Mutating a Nanobody Against a Planctomycetia SET Domain

A lysine stands out in one loop of the SET domain-containing protein from Planctomycetia, a positive charge on a surface otherwise rich in acidic and aromatic side chains. That surface was the target site for a 126-residue nanobody. All structures and binding changes described here were computed, not measured.

Target sequence: MWGFFVSEPGRGRLEPGGSNRMGTNQPDLIVRKVRGMGRGVFAGRAFRKGEVIEVCPVVRIEPTPTGSLGSLDHYVFKWGTNGSLAVALGYGSLYNHSAVANARFSPRLAKDDIVFRASRDIAAGEQILIDYEWTEDDYAAFRSPAK

Starting nanobody: QVQLVESGGGLVQAGGSLRLSCAVSGRTSSINIAGWFRQAPGKEREFVAGIAWYSDKTYVADSAKGRFTISRDNAKNSVYLQMDSLKPEDTALYYCAADAAKGGSLRVRSDRYNYWGQGTQVTVSS

Predicted structure:
Amino acid sequence: MWGFFVSEPGRGRLEPGGSNRMGTNQPDLIVRKVRGMGRGVFAGRAFRKGEVIEVCPVVRIEPTPTGSLGSLDHYVFKWGTNGSLAVALGYGSLYNHSAVANARFSPRLAKDDIVFRASRDIAAGEQILIDYEWTEDDYAAFRSPAK
Amino acid sequence: QVQLVESGGGLVQAGGSLRLSCAVSGRTSSINIAGWFRQAPGKEREFVAGIAWYSDKTYVADSAKGRFTISRDNAKNSVYLQMDSLKPEDTALYYCAADAAKGGSLRVRSDRYNYWGQGTQVTVSS
Repeated sequence: MWGFFVSEPGRGRLEPGGSNRMGTNQPDLIVRKVRGMGRGVFAGRAFRKGEVIEVCPVVRIEPTPTGSLGSLDHYVFKWGTNGSLAVALGYGSLYNHSAVANARFSPRLAKDDIVFRASRDIAAGEQILIDYEWTEDDYAAFRSPAK
Repeated sequence: QVQLVESGGGLVQAGGSLRLSCAVSGRTSSINIAGWFRQAPGKEREFVAGIAWYSDKTYVADSAKGRFTISRDNAKNSVYLQMDSLKPEDTALYYCAADAAKGGSLRVRSDRYNYWGQGTQVTVSS
């Protein structure tokens, strides 16, 4: 197989477990600068559709009188319906947006975490992207009593 | 970090049209959704229209459906509200707003938006 050991450049040493992975000491998730987007999270290995990428504990932030958290404004998730916000630990607050995202996030309010899961196969080196988007459910929830 | 400046308000006769503009500057990569709210004297601020920053999916309040269109120009980082068939009850101070927080519900609520402009007055005479 002409490209077997060359198709994954890196250390090129004897591999733990005979894996196709080159650079087996690479982290699964890699932070890089992304032009126009700040920092982003990249796959250090392939993820299969449906695979859990990361489970991120969150730190809750209660609503503030000013409504602004300074630089944290860029890193928060809406948390429940009472105006609370959350910062995801691990890499959870660093995933960038795409309308054609390759991952999705699922808040678990009772567990105070967010599950990030591949929504399609993600190749090593690919940026992991989630959809931040407005949904029709947001509009329906507005019509519910949530004072 | 994000600045919003509205323009395009003014006095117009009933049945007329106006186009509001909102120039967005600063760290725009953090914005998820932008929208327009309005507030008439003695009333609470109400949602008019919203647009998802990246997908251009739009939502328009029932009171404005068929008359108002929200759009944006990615190259200019601007959001527009085209208002047609204006009525005297559309008279209000119109605010541009942007929401940076990811996910969630209730984006039609004004307390969910982090950034606000100063507003532009629209007055519709009968």

Residues are numbered sequentially along each chain, without an antibody numbering scheme. Every mutation was made in the binder, and each trial was built on and compared with the best design so far, called the incumbent.

Trial 1. The mutation was p.Asp99Glu, and the predicted outcome was a loss of affinity. Asp99, in CDR3, had formed a salt bridge with target Lys78. Glutamate kept the charge and added a methylene group, yet the variant could not be placed reliably on the target. The extra reach may have been awkward in this setting. The starting design remained the incumbent.

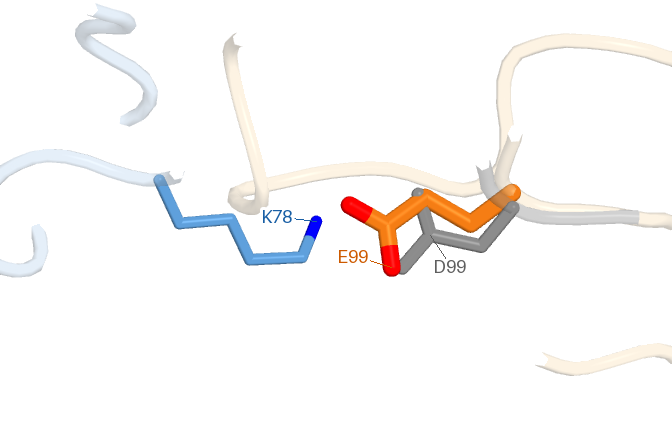
The p.Asp99Glu variant is laid onto the earlier pose beside target Lys78, with the old side chain gray, the new one orange and target residues blue, as in all close-ups. Dashes in these pictures mark polar contacts in a single prediction; the text follows the consensus of the predictions, so the two can differ.

Trial 2. Where p.Ser55Tyr was made, predicted affinity was roughly preserved. Ser55, in CDR2, had hydrogen-bonded to target Glu133 through both backbone and side chain. Tyrosine instead lay against target Ala99, Asp131 and Glu133 and hydrogen-bonded to Asp131. The new contacts apparently just offset the old, and serine was retained.

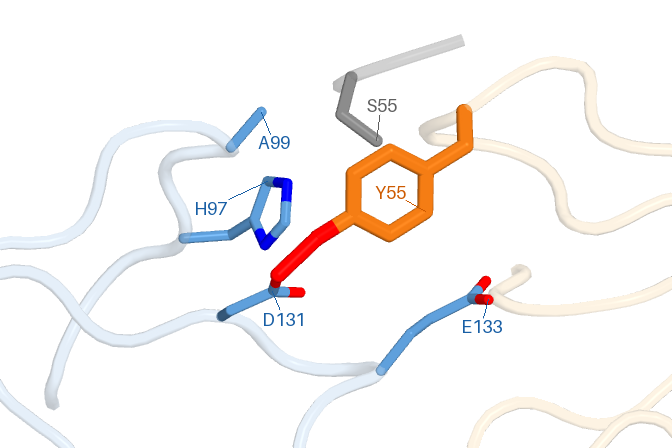
The p.Ser55Tyr mutation is shown with target His97, Ala99, Asp131 and Glu133.

Trial 3. Incorporating p.Lys102Leu/p.Tyr115Arg reduced predicted affinity. In CDR3, Lys102 had hydrogen-bonded to the backbone of target His74, paired its main chain with target Val76 and Lys78, and rested against target Phe77 and Tyr132. Tyr115 had hydrogen-bonded to target Asp73. No dependable complex emerged for the variant. Leucine lacks lysine's length and amino group, a plausible cause, but the two mutations were not separated. Both were discarded.

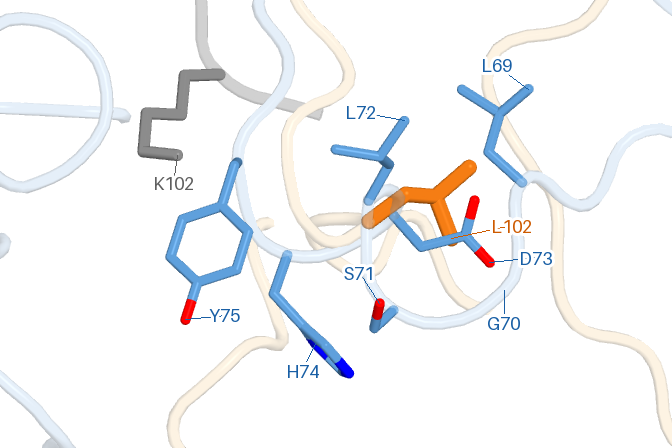
The p.Lys102Leu mutation is overlaid on the earlier pose near target residues Leu69 through Tyr75.

Trial 4. Placing p.Ala101Val in the binder weakened predicted binding to the target. The methyl group of Ala101, in CDR3, had nestled against target Val76 and Lys78. With valine, the binder's position became uncertain. Branching so close to the backbone may have disturbed the main-chain pairing of neighboring Lys102. Alanine stayed.

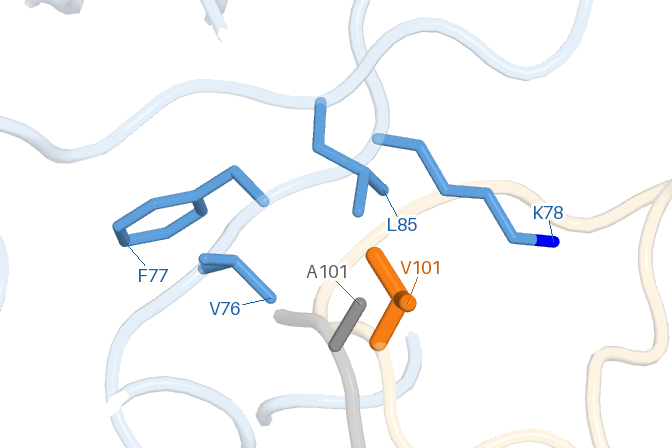
The p.Ala101Val mutation is shown with target Val76, Phe77, Lys78 and Leu85.

Trial 5. Taken on its own, p.Gly103Leu appeared to disfavor binding in the model. Gly103, in CDR3, had only grazed target Lys78, Phe105 and Tyr132, yet leucine left no trustworthy binding geometry. Sparse contacts need not mean spare room: the loop probably relied on glycine's small size or its freedom to bend. The mutation was dropped.

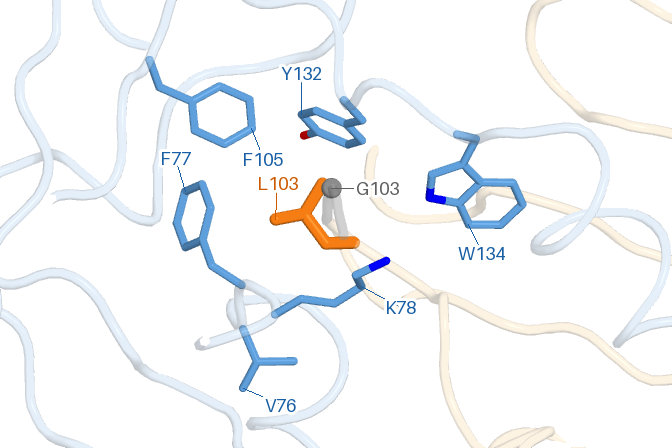
The p.Gly103Leu mutation is shown with target Val76, Phe77, Lys78, Phe105, Tyr132 and Trp134.

Trial 6. For p.Val108Ala, the predicted outcome was essentially no change in affinity. Val108, in CDR3, had touched target Phe142, whereas alanine made no consistent contact. The pose shifted, and binder Leu106 left target Thr81. Meanwhile binder Arg107 gained a salt bridge to target Glu136, and binder Arg112 a hydrogen bond to target Tyr139. These polar contacts may have compensated for the lost packing. The incumbent was unchanged.

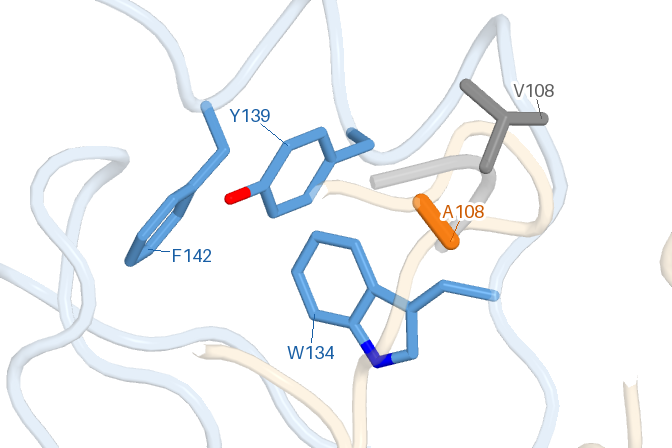
The p.Val108Ala mutation is shown with target Trp134, Tyr139 and Phe142.

Trial 7. Where p.Asp99Glu/p.Arg112Tyr was introduced, predicted affinity climbed. Glu99 kept the salt bridge to target Lys78 and also packed against it. Arg112, in CDR3, had contacted target Lys78 and Thr81; tyrosine instead rested on target Gly83 and hydrogen-bonded to its backbone. In the shifted pose, the backbones of binder Gly103 and Ser105 bonded to Lys78, and binder Leu106 moved from target Thr81 to Trp134.

Because glutamate alone had fared worse in trial 1, the gain presumably required Tyr112, whether by itself or in partnership. Removing a positive charge near Lys78 may have helped. The double mutant became the incumbent.

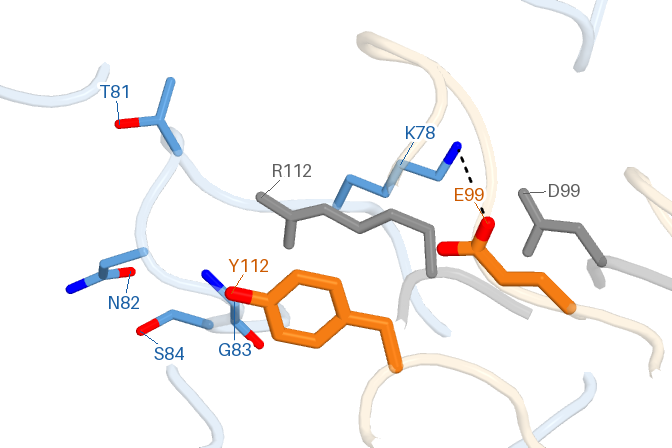
The p.Asp99Glu/p.Arg112Tyr pair is shown with target Lys78, Thr81, Asn82, Gly83 and Ser84.

Trial 8. Incorporating p.Tyr54Lys/p.Leu106Phe did not appreciably alter predicted affinity. In CDR2, lysine reproduced tyrosine's packing against target His97 and Glu133 and its backbone hydrogen bond to Glu133, suggesting that the ring was dispensable. In CDR3, Leu106 had contacted target Trp134 and Phe142, while phenylalanine met target Thr81 and Ala141. Binder Ala52 and Glu99 lost packing against target Trp134 and Lys78, respectively. Neither mutation was kept.

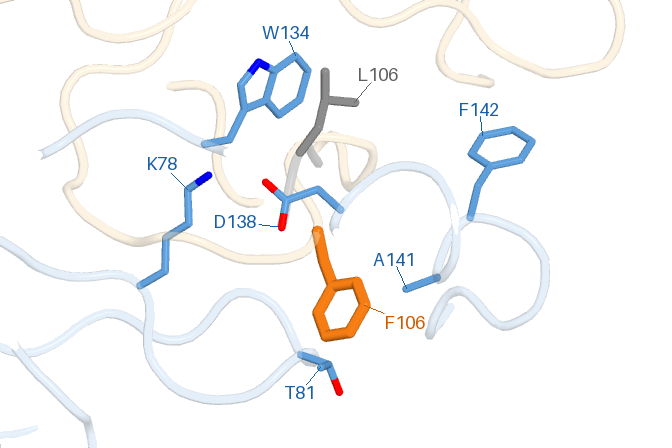
The p.Leu106Phe mutation is shown with target Lys78, Thr81, Trp134, Asp138, Ala141 and Phe142.

Trial 9. Placing p.Asn32Ser in the binder weakened modelled binding. Asn32, in CDR1, had leaned against target Tyr132, but the shorter serine merely brushed target Glu133. Binder Ala52 and Leu106 also lost contact with target Trp134. Asparagine's amide probably supplied the reach needed to seat the binder against these aromatic residues, and it was retained.

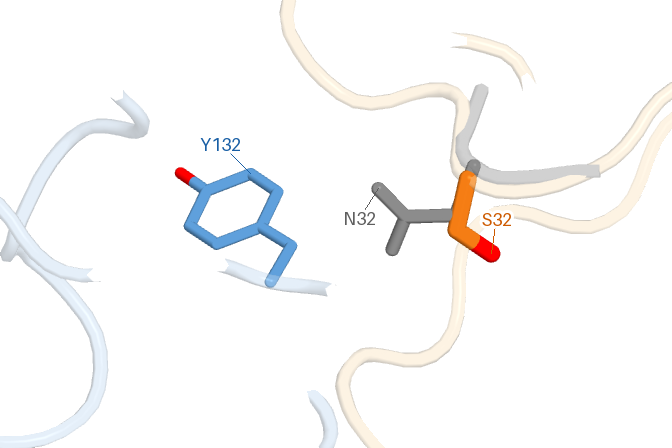
The p.Asn32Ser mutation is shown with target Tyr132.

Trial 10. Taken together, p.Tyr54Ile/p.Lys102Arg/p.Gly103Ile appeared to disfavor binding strongly in the model. Tyr54 had contacted target His97 and Glu133, Lys102 had engaged the target's His74 to Lys78 stretch, and the Gly103 backbone had bonded to target Lys78 and Tyr132. The variant yielded no credible pose. Trial 5 made bulk at position 103 a likely contributor, although the bulkier charged head of Arg102 could also have interfered. All three were rejected.

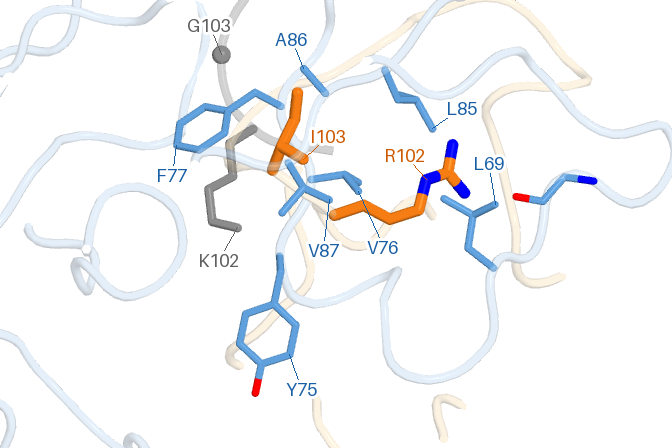
The p.Lys102Arg/p.Gly103Ile mutations are overlaid on the earlier pose with target Gly67, Leu69, Tyr75, Val76, Phe77, Leu85, Ala86 and Val87.

Trial 11. For p.Tyr54Arg/p.Ala100Ser/p.Ser105Gln, the predicted outcome was a gain of affinity. Arg54 preserved tyrosine's contacts and added a salt bridge to target Glu133. In CDR3, Ser100 lay against target Asp73 as alanine had, and added a hydrogen bond to its backbone. Gln105 gave up serine's contacts with target Lys78 and Asp138, only skimming the surface.

The pose shifted, costing the binder packing on target Trp134 and the bond from its Asn114 to target Gly67. The new polar contacts offered a reasonable explanation for the gain, but no single mutation could be credited. All three entered the incumbent.

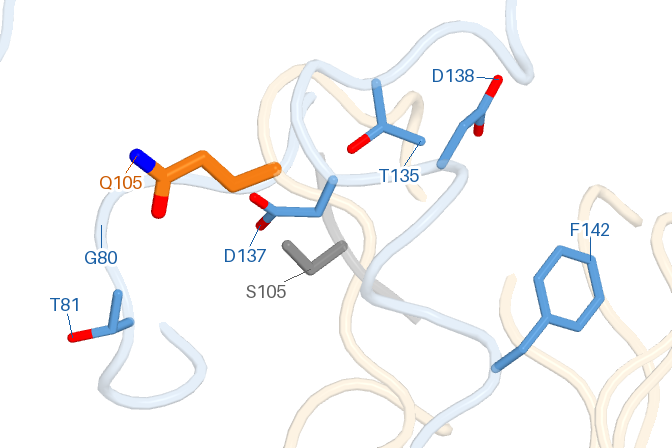
The p.Ser105Gln mutation is shown with target Gly80, Thr81, Thr135, Asp137, Asp138 and Phe142.

Trial 12. Where p.Glu99Asp/p.Ala101Tyr was made, predicted affinity slipped. Asp99 maintained the salt bridge to target Lys78. Ala101 had packed against that lysine, while tyrosine also reached target Asp73, Val76 and Leu85 and hydrogen-bonded to the Gly67 backbone. The pose shifted, however, and despite some gains elsewhere, binder Lys102 lost its bond to target His74, binder Trp53 its bond to target Glu133, and binder Ser100 its packing on target Asp73. A large ring could thus be accommodated, possibly at its neighbors' expense, though the reversion at 99 might share responsibility. The incumbent stood.

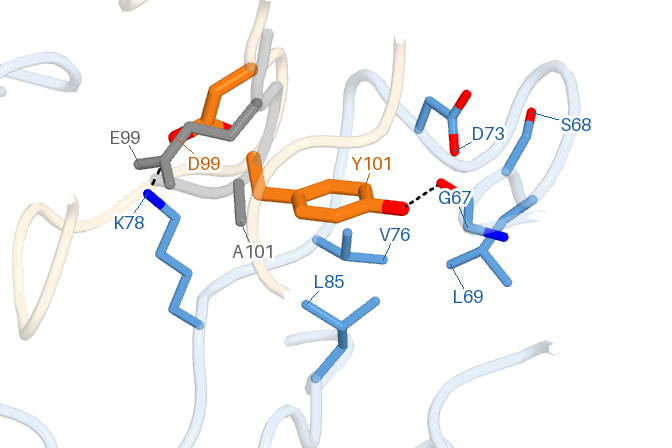
The p.Glu99Asp/p.Ala101Tyr pair is shown with target Gly67, Ser68, Leu69, Asp73, Val76, Lys78 and Leu85.

Trial 13. Incorporating p.Gly103Arg/p.Arg109His/p.Tyr112Pro sharply reduced predicted affinity. In CDR3, Gly103 had paired its backbone with target Tyr132, Arg109 had bonded to the target Thr81 backbone, and Tyr112 had contacted target Lys78, Gly80, Thr81 and Gly83. No reliable arrangement was found for the variant. Arginine may have crowded position 103, histidine shortened the reach at 109, and proline removed a ring hydroxyl while constraining the backbone. Any of these could have mattered, and none was kept.

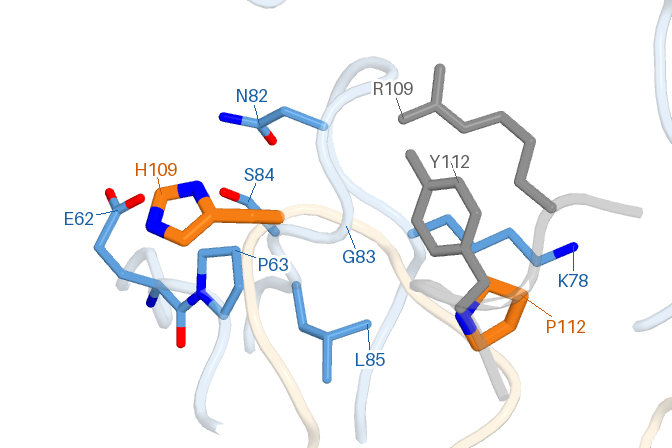
The p.Arg109His/p.Tyr112Pro mutations are overlaid on the earlier pose with target Glu62, Pro63, Lys78, Asn82, Gly83, Ser84 and Leu85.

Trial 14. Placing p.Asn114Arg in the binder greatly strengthened predicted binding. Asn114, in CDR3, had touched target Gly67 and hydrogen-bonded to target Asp73. Arginine formed a salt bridge with Asp73, bonded to the Gly67 backbone, and packed against target Thr66 and Leu85. Its length and charge apparently outweighed an unfavorable approach to target Lys78.

The pose shifted as well. Among other changes, binder Arg107 gained a salt bridge to target Asp138, while binder Arg27 left target His74 and binder Gly103 lost its pairing with target Tyr132. This variant became the incumbent.

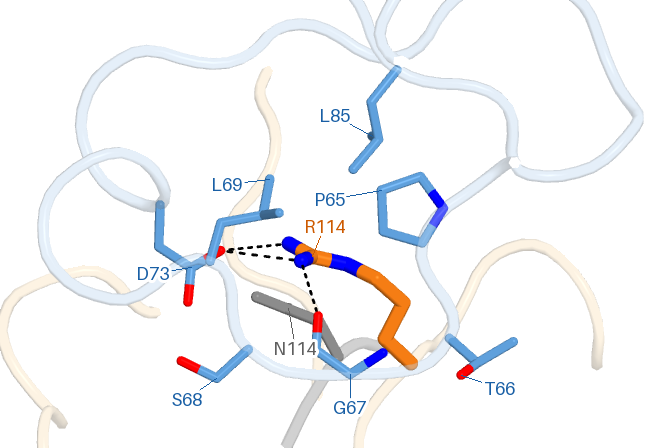
The p.Asn114Arg mutation is shown with target Pro65, Thr66, Gly67, Ser68, Leu69, Asp73 and Leu85.

Trial 15. Taken together, p.Gln105Ser/p.Arg114His appeared to disfavor binding heavily in the model. In the incumbent's pose, Gln105 had packed against target Thr81 and hydrogen-bonded to target Glu136; serine made only glancing contacts. His114 touched target Gly67 and Leu85 and paired its backbone with target Ser68, but lacked arginine's salt bridge to target Asp73. Binder Asn32 also lost target Tyr132. Given trial 14, losing arginine probably mattered, although the serine's share was not isolated. Both were rejected.

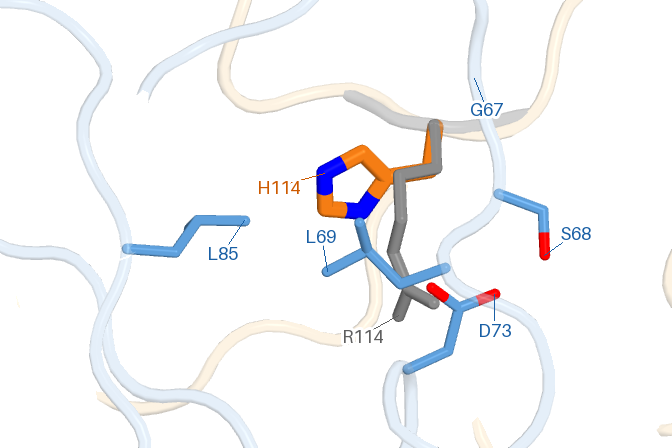
The p.Arg114His mutation is shown, with the old binder laid onto the new pose, beside target Gly67, Ser68, Leu69, Asp73 and Leu85.

The best design overall was that of trial 14, carrying p.Tyr54Arg/p.Asp99Glu/p.Ala100Ser/p.Ser105Gln/p.Arg112Tyr/p.Asn114Arg. It was predicted to bind far better than the starting nanobody, with a confidently modelled interface.

Final nanobody: QVQLVESGGGLVQAGGSLRLSCAVSGRTSSINIAGWFRQAPGKEREFVAGIAWRSDKTYVADSAKGRFTISRDNAKNSVYLQMDSLKPEDTALYYCAAESAKGGQLRVRSDYYRYWGQGTQVTVSS

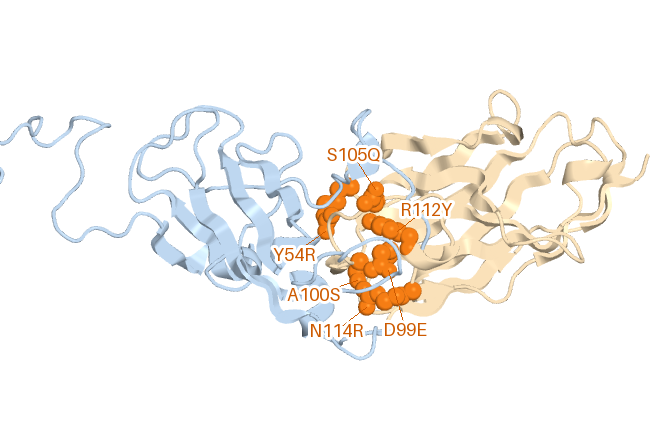
The whole final complex is shown with the target pale blue, the binder pale orange and the side chains that differ from the start as orange spheres.

For this target, the predictions favored a CDR3 fitted closely along target residues 74 to 78, with a small alanine at binder position 101, lysine at 102 and glycine at 103. Target Lys78 was best met by an acidic residue at binder position 99, with glutamate favored only alongside Tyr112. Around this core, binder arginines suited the target's acidic residues: Arg114 at Asp73, the best-isolated gain, Arg54 at Glu133, and Arg107 at Asp137 and Asp138. Binder Asn32 supplied packing against target Tyr132, and Gln105 a hydrogen bond to target Glu136, while positions 55, 106 and 108 seemed more forgiving. The predictions argued against branching at 101, bulk at 103 and shortening at 32 and, from combined mutations only, against replacing Lys102 or Arg114.